# Fitting a minibinder to the strands of holo-[acyl-carrier-protein] synthase

A methionine, flexible and nonpolar, lay amid the valines and isoleucines of the binding site on bacterial holo-[acyl-carrier-protein] synthase. Variants of a 71-residue minibinder were compared against this surface. All structures and binding outcomes here came from computation, and none from experiment.

Target sequence: MDKPVFAIDGISIGVDIIEVERIRAAFRRFGDRFLRKHFTPDEIAYCNAKVRPAESLAARFAAKEAFAKAYPGKTPLRWVDVEVAKLGKRPYYRLHRAAALYIAELSLTHTHEHAVAMAMVKLKDPS

Starting binder sequence: MERPLRNAFGLVVSDAAAHGPELLRVRERPNALIGFSRLTDRTAIRFEVYPDEDERLRISVEIIPIEDVNQ

Computed backbone of the complex, before any changes:
């Protein structure tokens, strides 16, 4: 399914909403293979330390999708190219490979049932 | 310089409505745009785009009770 890229004056914004149960179900069906395909080792370690890992995983999945919706580049991204990290309470993007040509702002939130992420993406200044 | 923040916000909120929850409200303030979309019968998503003290654009999403949309 094609998603429109919303890019105005070099700023692109994307939003994603995901049901936590879809992440929980994917993990039950595919186990560690699902995790390693979609998340970095650091993301897996962080989320598995939480009381409800699926909620934190869903938030990160939504953040990766929100980035992908905003991403104006032509090079396909891997899931692990868009990493979500935390500094204290603040989540942020750690971007790799083709994604690293961009800077991005992240906001995310979740309940027991849903995760919502918003990304704002801009090409890095050349200097 | 273009005034594209309002247009970008409208596109993001429209995309959410077209592929997800119903758009409930958009508010404009001098330095911020705020949108609300229904998430469940009892909750909404509050989207905000605003400049910080350094004039850098920031974003925020929250899940709020649906009754708070009009406050």
């Amino acid at each position: 399914m094609d998603k429109p890229v919303f890019a105005i004056d070099g700023i692109s914004i994307g939003v994603d909403i995901i049901e936590v149960e879809r992440i929980r179900a994917a993990f039950r069906r595919f186990g560690d293979r699902f995790l390693r395909k979609h998340f970095t080792p650091d993301e897996i370690a962080y989320c598995n330390a939480k009381v409800r890992p699926a909620e934190s995983l869903a938030a990160r999945f939504a953040a990766k999708e929100a980035f992908a919706k905003a991403y104006p580049g032509k090079t396909p991204l891997r899931w692990v190219d868009v990493e979500v990290a935390k500094l204290g309470k603040r989540p942020y993007y750690r971007l790799h490979r083709a994604a690293a040509l961009y800077i991005a702002e992240l906001s995310l939130t979740h309940t027991h049932e849903h995760a919502v992420a918003m990304a704002m993406v801009k090409l890095k200044d050349p200097s | 310089m273009e005034r594209p923040l309002r247009n970008a916000f409208g596109l993001v909120v429209s995309d959410a409505a077209a592929h997800g929850p119903e758009l409930l409200r958009v508010r404009e303030r001098p330095n911020a745009l705020i949108g609300f979309s229904r998430l469940t019968d009892r909750t909404a998503i509050r989207f905000e785009v605003y400049p910080d003290e350094d004039e850098r654009l920031r974003i925020s999403v929250e899940i709020i009770p649906i009754e708070d949309v009009n406050q």

That methionine, the target's Met118, initially met Ile59 and Val61 on strand 4 of the binder. The binder's strand 3 lay against target Val15, Ile17 and Val116, while its helix 1 covered target Phe6, Ile8 and Ile13.

## Helix 1 and the central strands

The first mutant changed aspartate 15 to alanine in the binder's helix 1 and was predicted to bind much more tightly. Asp15 had only grazed target Pro4 and Lys69, whereas Ala15 rested on target Val15, and the binder's Phe47 gained contact with target Met118. Removing a charge probably let the helix settle against nonpolar surface. Ala15 was carried forward.

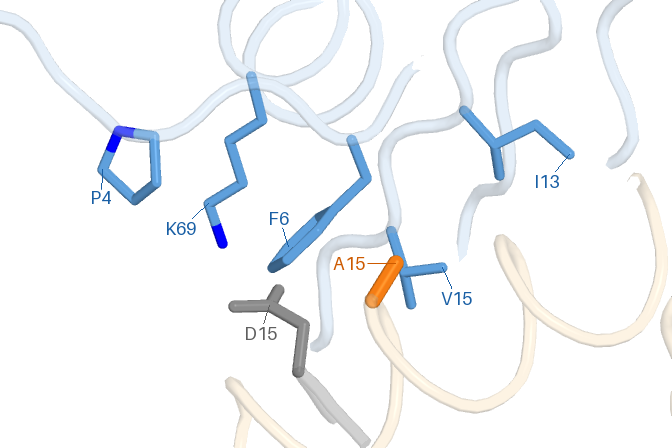
Binder aspartate 15 to alanine, with the old side chain gray, the new one orange, and target residues including Pro4, Val15 and Lys69 blue. In every panel, a dashed line is a polar contact in that particular model; only those that persist from model to model count as bonds in the text.

Changing valine 61 to tyrosine in strand 4 brought a large predicted loss. Val61 had formed a backbone hydrogen bond with target Ser107 and nestled against target Leu108, Thr109, Val116 and Met118. The mutant could not be placed reliably on the target, perhaps because the ring was too large for this space.

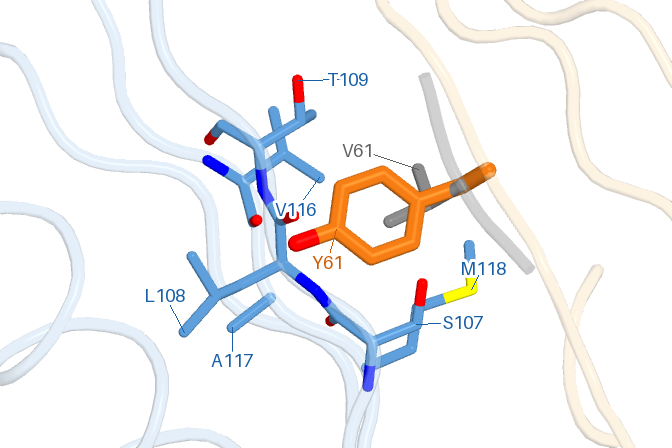
Binder valine 61 to tyrosine, superimposed on the earlier design's pose beside target Ser107, Val116 and Met118.

With phenylalanine 47 to valine in strand 3, predicted binding was reduced. Both side chains touched target Met118, but the binder's Val61 lost that methionine and its Arg58 stopped packing against target Glu105. The ring may have supported the neighboring strand in a way that valine could not.

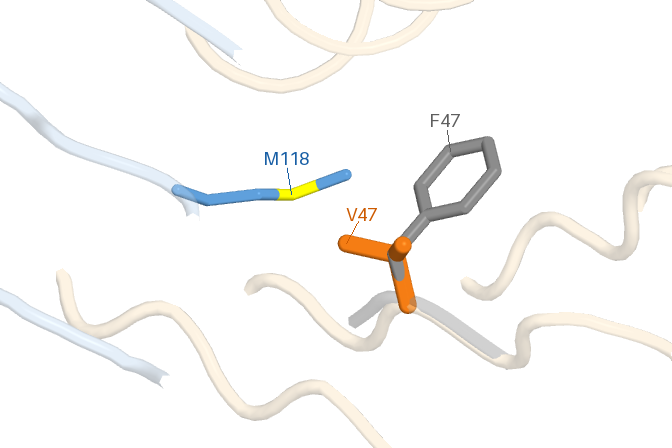
Binder phenylalanine 47 to valine, beside target Met118.

The substitution of valine 61 to threonine was expected to give a much weaker binder. Thr61 kept the backbone hydrogen bond to target Ser107 and added another hydrogen bond to it, yet its packing shrank to target Met118 alone. Threonine has nearly the shape of valine, so the likely cost was a hydroxyl where a methyl group had fitted.

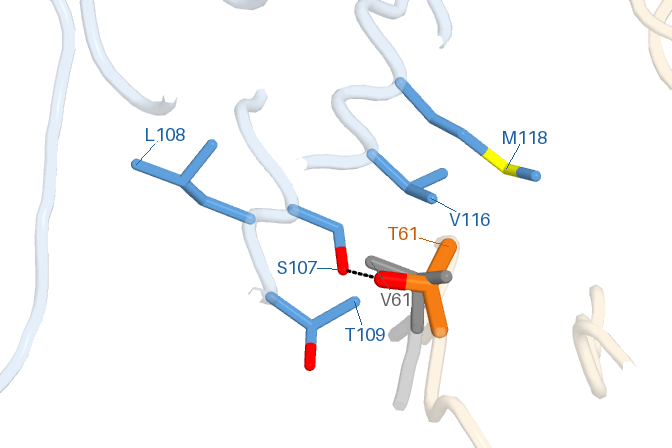
Binder valine 61 to threonine, with target Ser107, Leu108, Thr109 and Met118.

A mutant carrying phenylalanine 47 to tyrosine was superior by the score. Tyr47 kept target Met118 and also reached target Val15. The binder's His19 moved its hydrogen bond from the backbone of target Ile17 to that of Val15, while binder Pro21 lost contact with Ile17. A slightly longer aromatic side chain apparently suited this position, and the mutant became the best design so far.

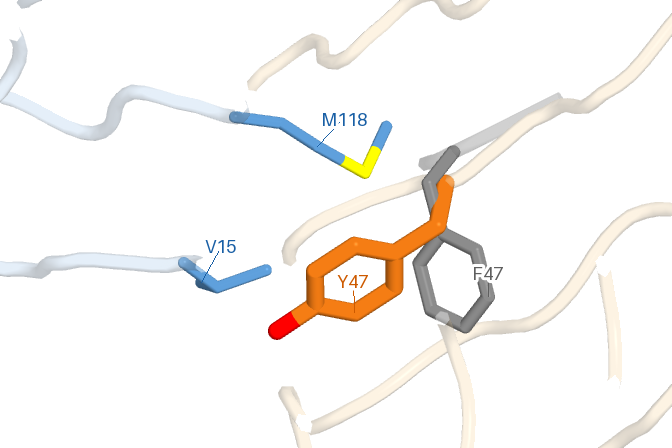
Binder phenylalanine 47 to tyrosine, with target Val15 and Met118.

## Along strands 3 and 4

Predicted binding fell sharply with isoleucine 59 to histidine in strand 4. Ile59 had lain against target Glu105, Met118, Ala119 and Met120, and histidine exchanged Ala119 for target Leu106 and Ser107. Helix 1 meanwhile lost contacts with target Ile11, Ile13 and Gly14. A flat, polar ring between the methionines may have shifted the whole binder.

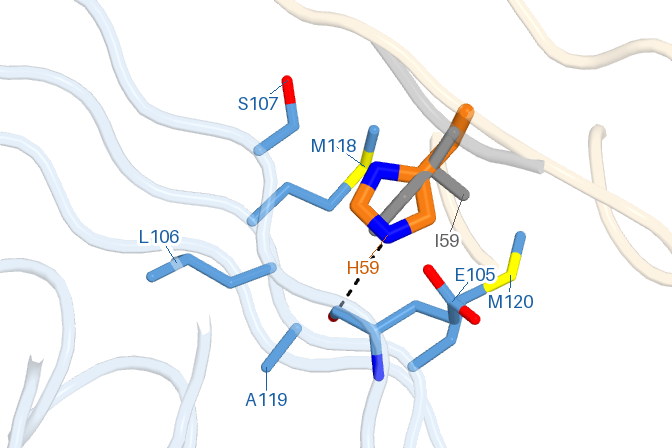
Binder isoleucine 59 to histidine, among target Glu105, Ser107, Met118 and Met120.

Changing leucine 57 to histidine on the same strand was also far inferior by the score. Leu57 had brushed target Ile11 and Met120, while His57 brushed only Met120, and binder His19 stopped packing against target Val15. Such light contacts explained little, although the nonpolar surroundings plausibly favored leucine.

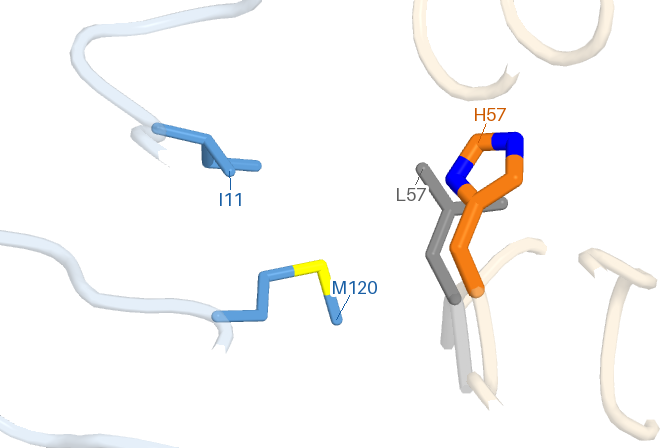
Binder leucine 57 to histidine, near target Ile11 and Met120.

At the other end of strand 4, the isoleucine 63 to tyrosine mutant was predicted to bind much more weakly. Ile63 had fitted against target Thr109, His110, Thr111 and Val116. No dependable arrangement emerged for the mutant complex, so crowding by the ring remained only a possible cause.

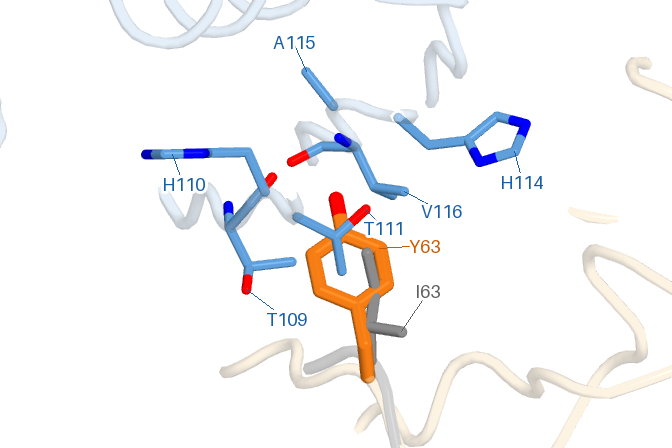
Binder isoleucine 63 to tyrosine, overlaid on the earlier design's pose near target Thr109, His110, Thr111 and Val116.

A large predicted loss followed tyrosine 47 to aspartate in strand 3. Where the ring had covered target Val15 and Met118, Asp47 scarcely reached the methionine, and the binder's Leu11 and Val12 both lost target Ile13. Taken with the valine mutant, this suggested that the position needed an aromatic ring's reach, and that a short, charged group was especially unsuitable.

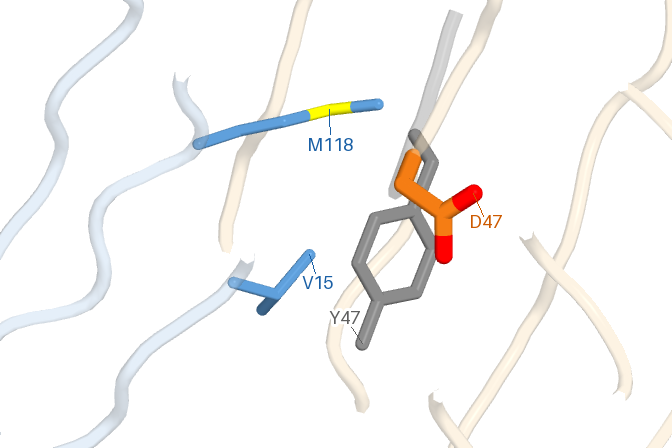
Binder tyrosine 47 to aspartate, with target Val15 and Met118.

The next mutant combined glutamate 48 to valine in strand 3 with leucine 57 to methionine, and predicted binding was greatly reduced. Val48 lacked the glutamate's faint contact with target Met118. Met57 skimmed target Glu105 and Met120 in place of Ile11 and Met120, and binder His19 traded packing with target Ile17 for Lys69. Neither substitution could be blamed separately.

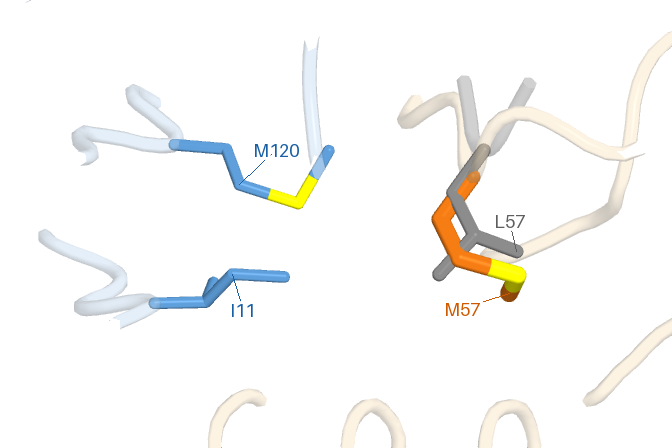
Binder leucine 57 to methionine, near target Ile11 and Met120.

Pairing arginine 56 to lysine with leucine 57 to glutamine, both in strand 4, was likewise expected to make a much weaker binder. Neither residue at position 56 held a lasting target contact, and Gln57 only grazed target Glu105 and Met120. Every replacement of Leu57 had lost the light touch on target Ile11, hinting that leucine's shape mattered, though only histidine was tested alone.

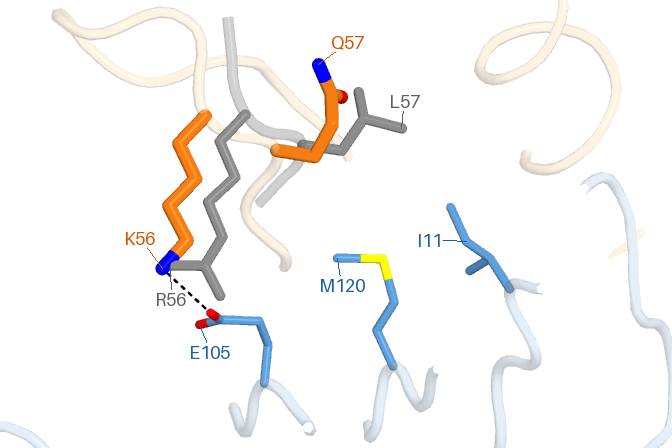
Binder arginine 56 to lysine and leucine 57 to glutamine, with target Ile11, Glu105 and Met120.

## Polar positions around the interface

Glutamate 53 to aspartate in a binder loop, together with serine 60 to threonine in strand 4, produced a large predicted loss. Position 53 had no stable target contact in either form, and Thr60, like serine, lightly touched target Ser107 and Met118. The contacts did not explain this result.

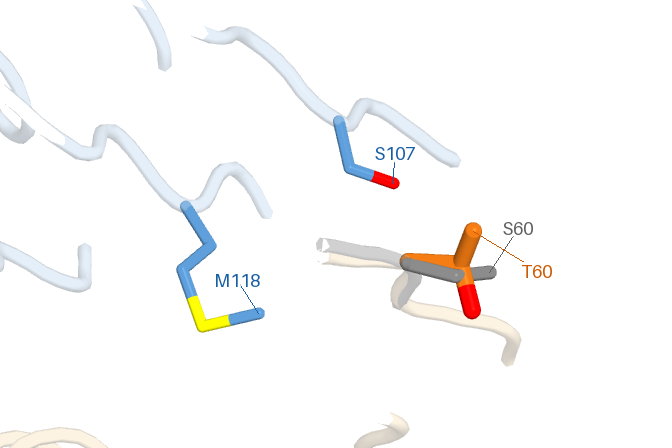
Binder serine 60 to threonine, beside target Ser107 and Met118.

In helix 1, the combination of asparagine 7 to glutamate and histidine 19 to tyrosine was far inferior by the score. Glu7 stayed against target Ile8 but lost the hydrogen bond to target Asp9, whose negative charge may have repelled it. Tyr19 kept the hydrogen bonds to target Lys69 and the Val15 backbone and added one to target Asp16, but no longer packed against target Ile17. Either substitution could have been responsible.

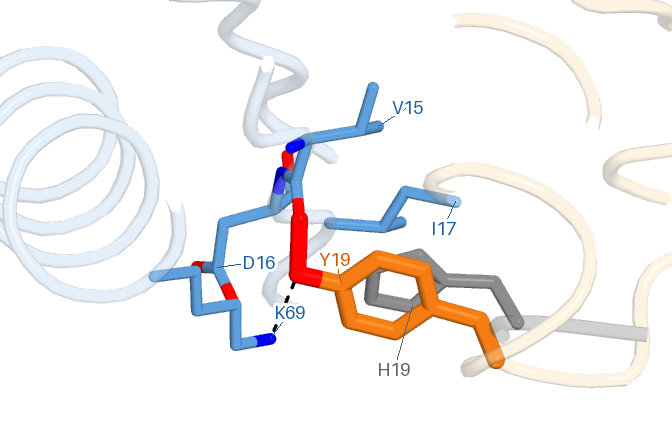
Binder histidine 19 to tyrosine, with target Val15, Asp16, Ile17 and Lys69.

The serine 60 to aspartate mutant was predicted to bind far more weakly. Asp60 made only glancing contact with target Arg90 and Ser107 and formed no salt bridge. In helix 1, Leu11 and Ala15 left target Ile11, Ile13 and Gly14 and met target Ala7 and Phe6 instead. This altered seating of the helix may have mattered more than the local change.

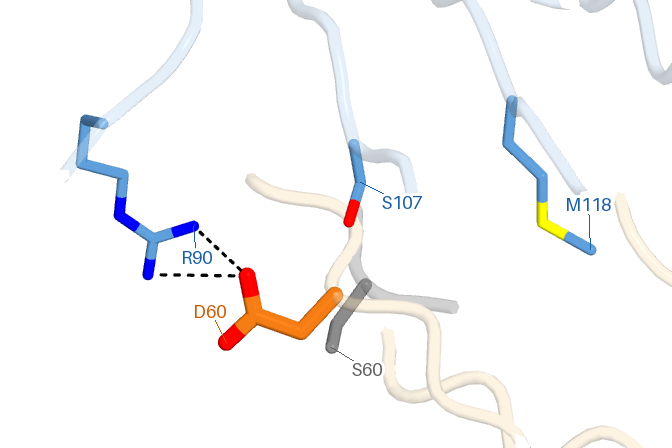
Binder serine 60 to aspartate, near target Arg90, Ser107 and Met118.

When serine 60 to leucine accompanied isoleucine 63 to threonine, predicted binding was reduced. Leu60 touched target Ser107 and Met118 as faintly as serine had. Thr63 retained target Thr111 but gave up Thr109, His110 and Val116. That lost packing was a plausible cause, although the two substitutions were not separated.

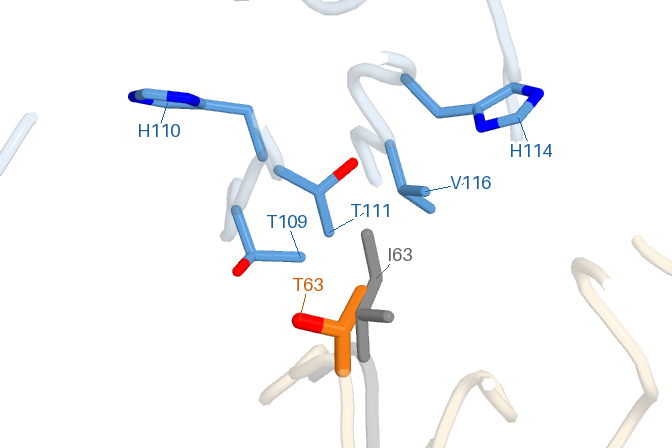
Binder isoleucine 63 to threonine, with target Thr109, His110, Thr111 and Val116.

## The inner face of helix 1

Changing alanine 16 to tryptophan led to a large predicted loss. Ala16 had hardly reached target Val15, whereas Trp16 lay on target Met118. However, binder Asn7 stopped packing against target Ile8, and binder Leu11 lost target Ile11 and Ile13. The bulky ring probably levered that end of the helix away.

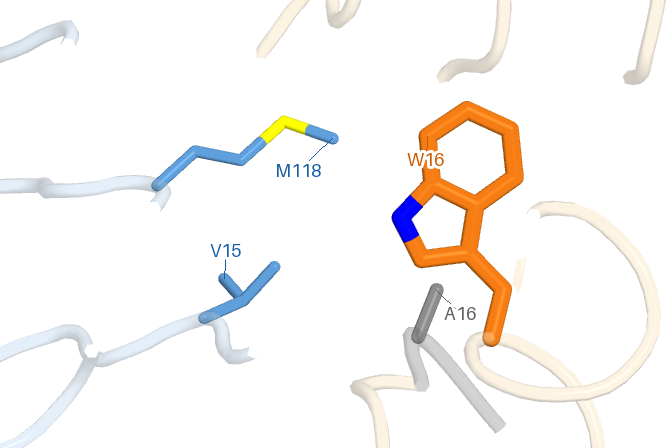
Binder alanine 16 to tryptophan near target Val15 and Met118, with the old binder superimposed on the new pose.

With valine 12 to alanine and alanine 16 to valine together, predicted binding was improved. Ala12 preserved the contacts with target Ile13 and Met118, and Val16 turned a marginal touch on target Val15 into packing. Binder Pro21 regained target Ile17, although binder Tyr47 lost target Val15 and binder Val61 lost target Val116. Moving bulk one turn along the helix may have improved the fit, but neither substitution was tested alone. Both were kept.

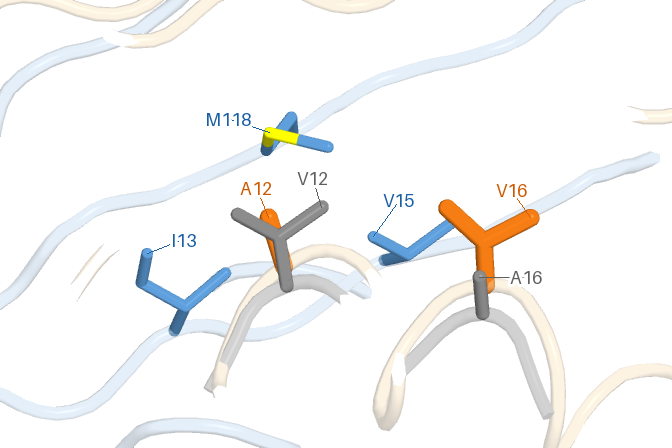
Binder valine 12 to alanine and alanine 16 to valine, with target Ile13, Val15 and Met118.

## The whole interface

This mutant was the best design overall and was predicted to bind much more tightly than the start. It carried valine 12 to alanine, aspartate 15 to alanine, alanine 16 to valine and phenylalanine 47 to tyrosine.

Final binder sequence: MERPLRNAFGLAVSAVAAHGPELLRVRERPNALIGFSRLTDRTAIRYEVYPDEDERLRISVEIIPIEDVNQ

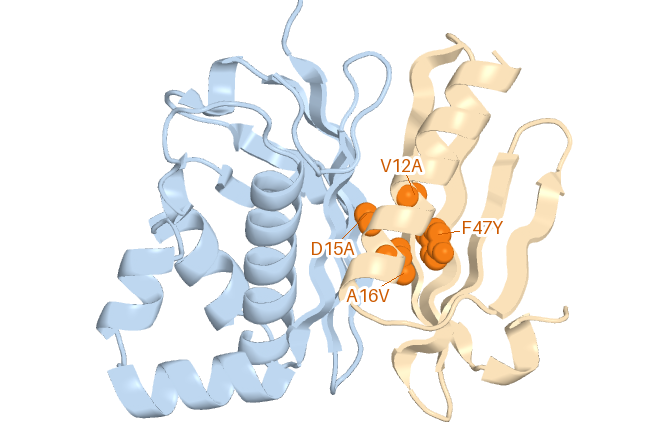
The final complex, with the target pale blue, the binder pale orange and the side chains that differ from the start as orange spheres.

The predictions favored a row of branched, nonpolar side chains on the binder's strand 4. Leu57, Ile59, Val61 and Ile63 followed the target's Met120, Met118 and Val116, with a backbone hydrogen bond from Val61 to target Ser107. Beside this row, binder position 47 did best with an aromatic ring against target Met118, and tyrosine ranked above phenylalanine.

On helix 1, the predictions favored compact nonpolar residues facing target Ile13 and Val15: alanine at position 15, and alanine at 12 paired with valine at 16. The best design also retained Asn7 and His19, hydrogen bonded to target Asp9 and Lys69 respectively, along with Ser60 and the salt bridge from Arg58 to target Glu105.

The computed results argued against aspartate at binder positions 15, 47 and 60, polar side chains in the nonpolar row, and large rings at positions 16, 61 and 63. An added hydrogen bond or contact brought no predicted benefit when much of the surrounding packing was lost with it.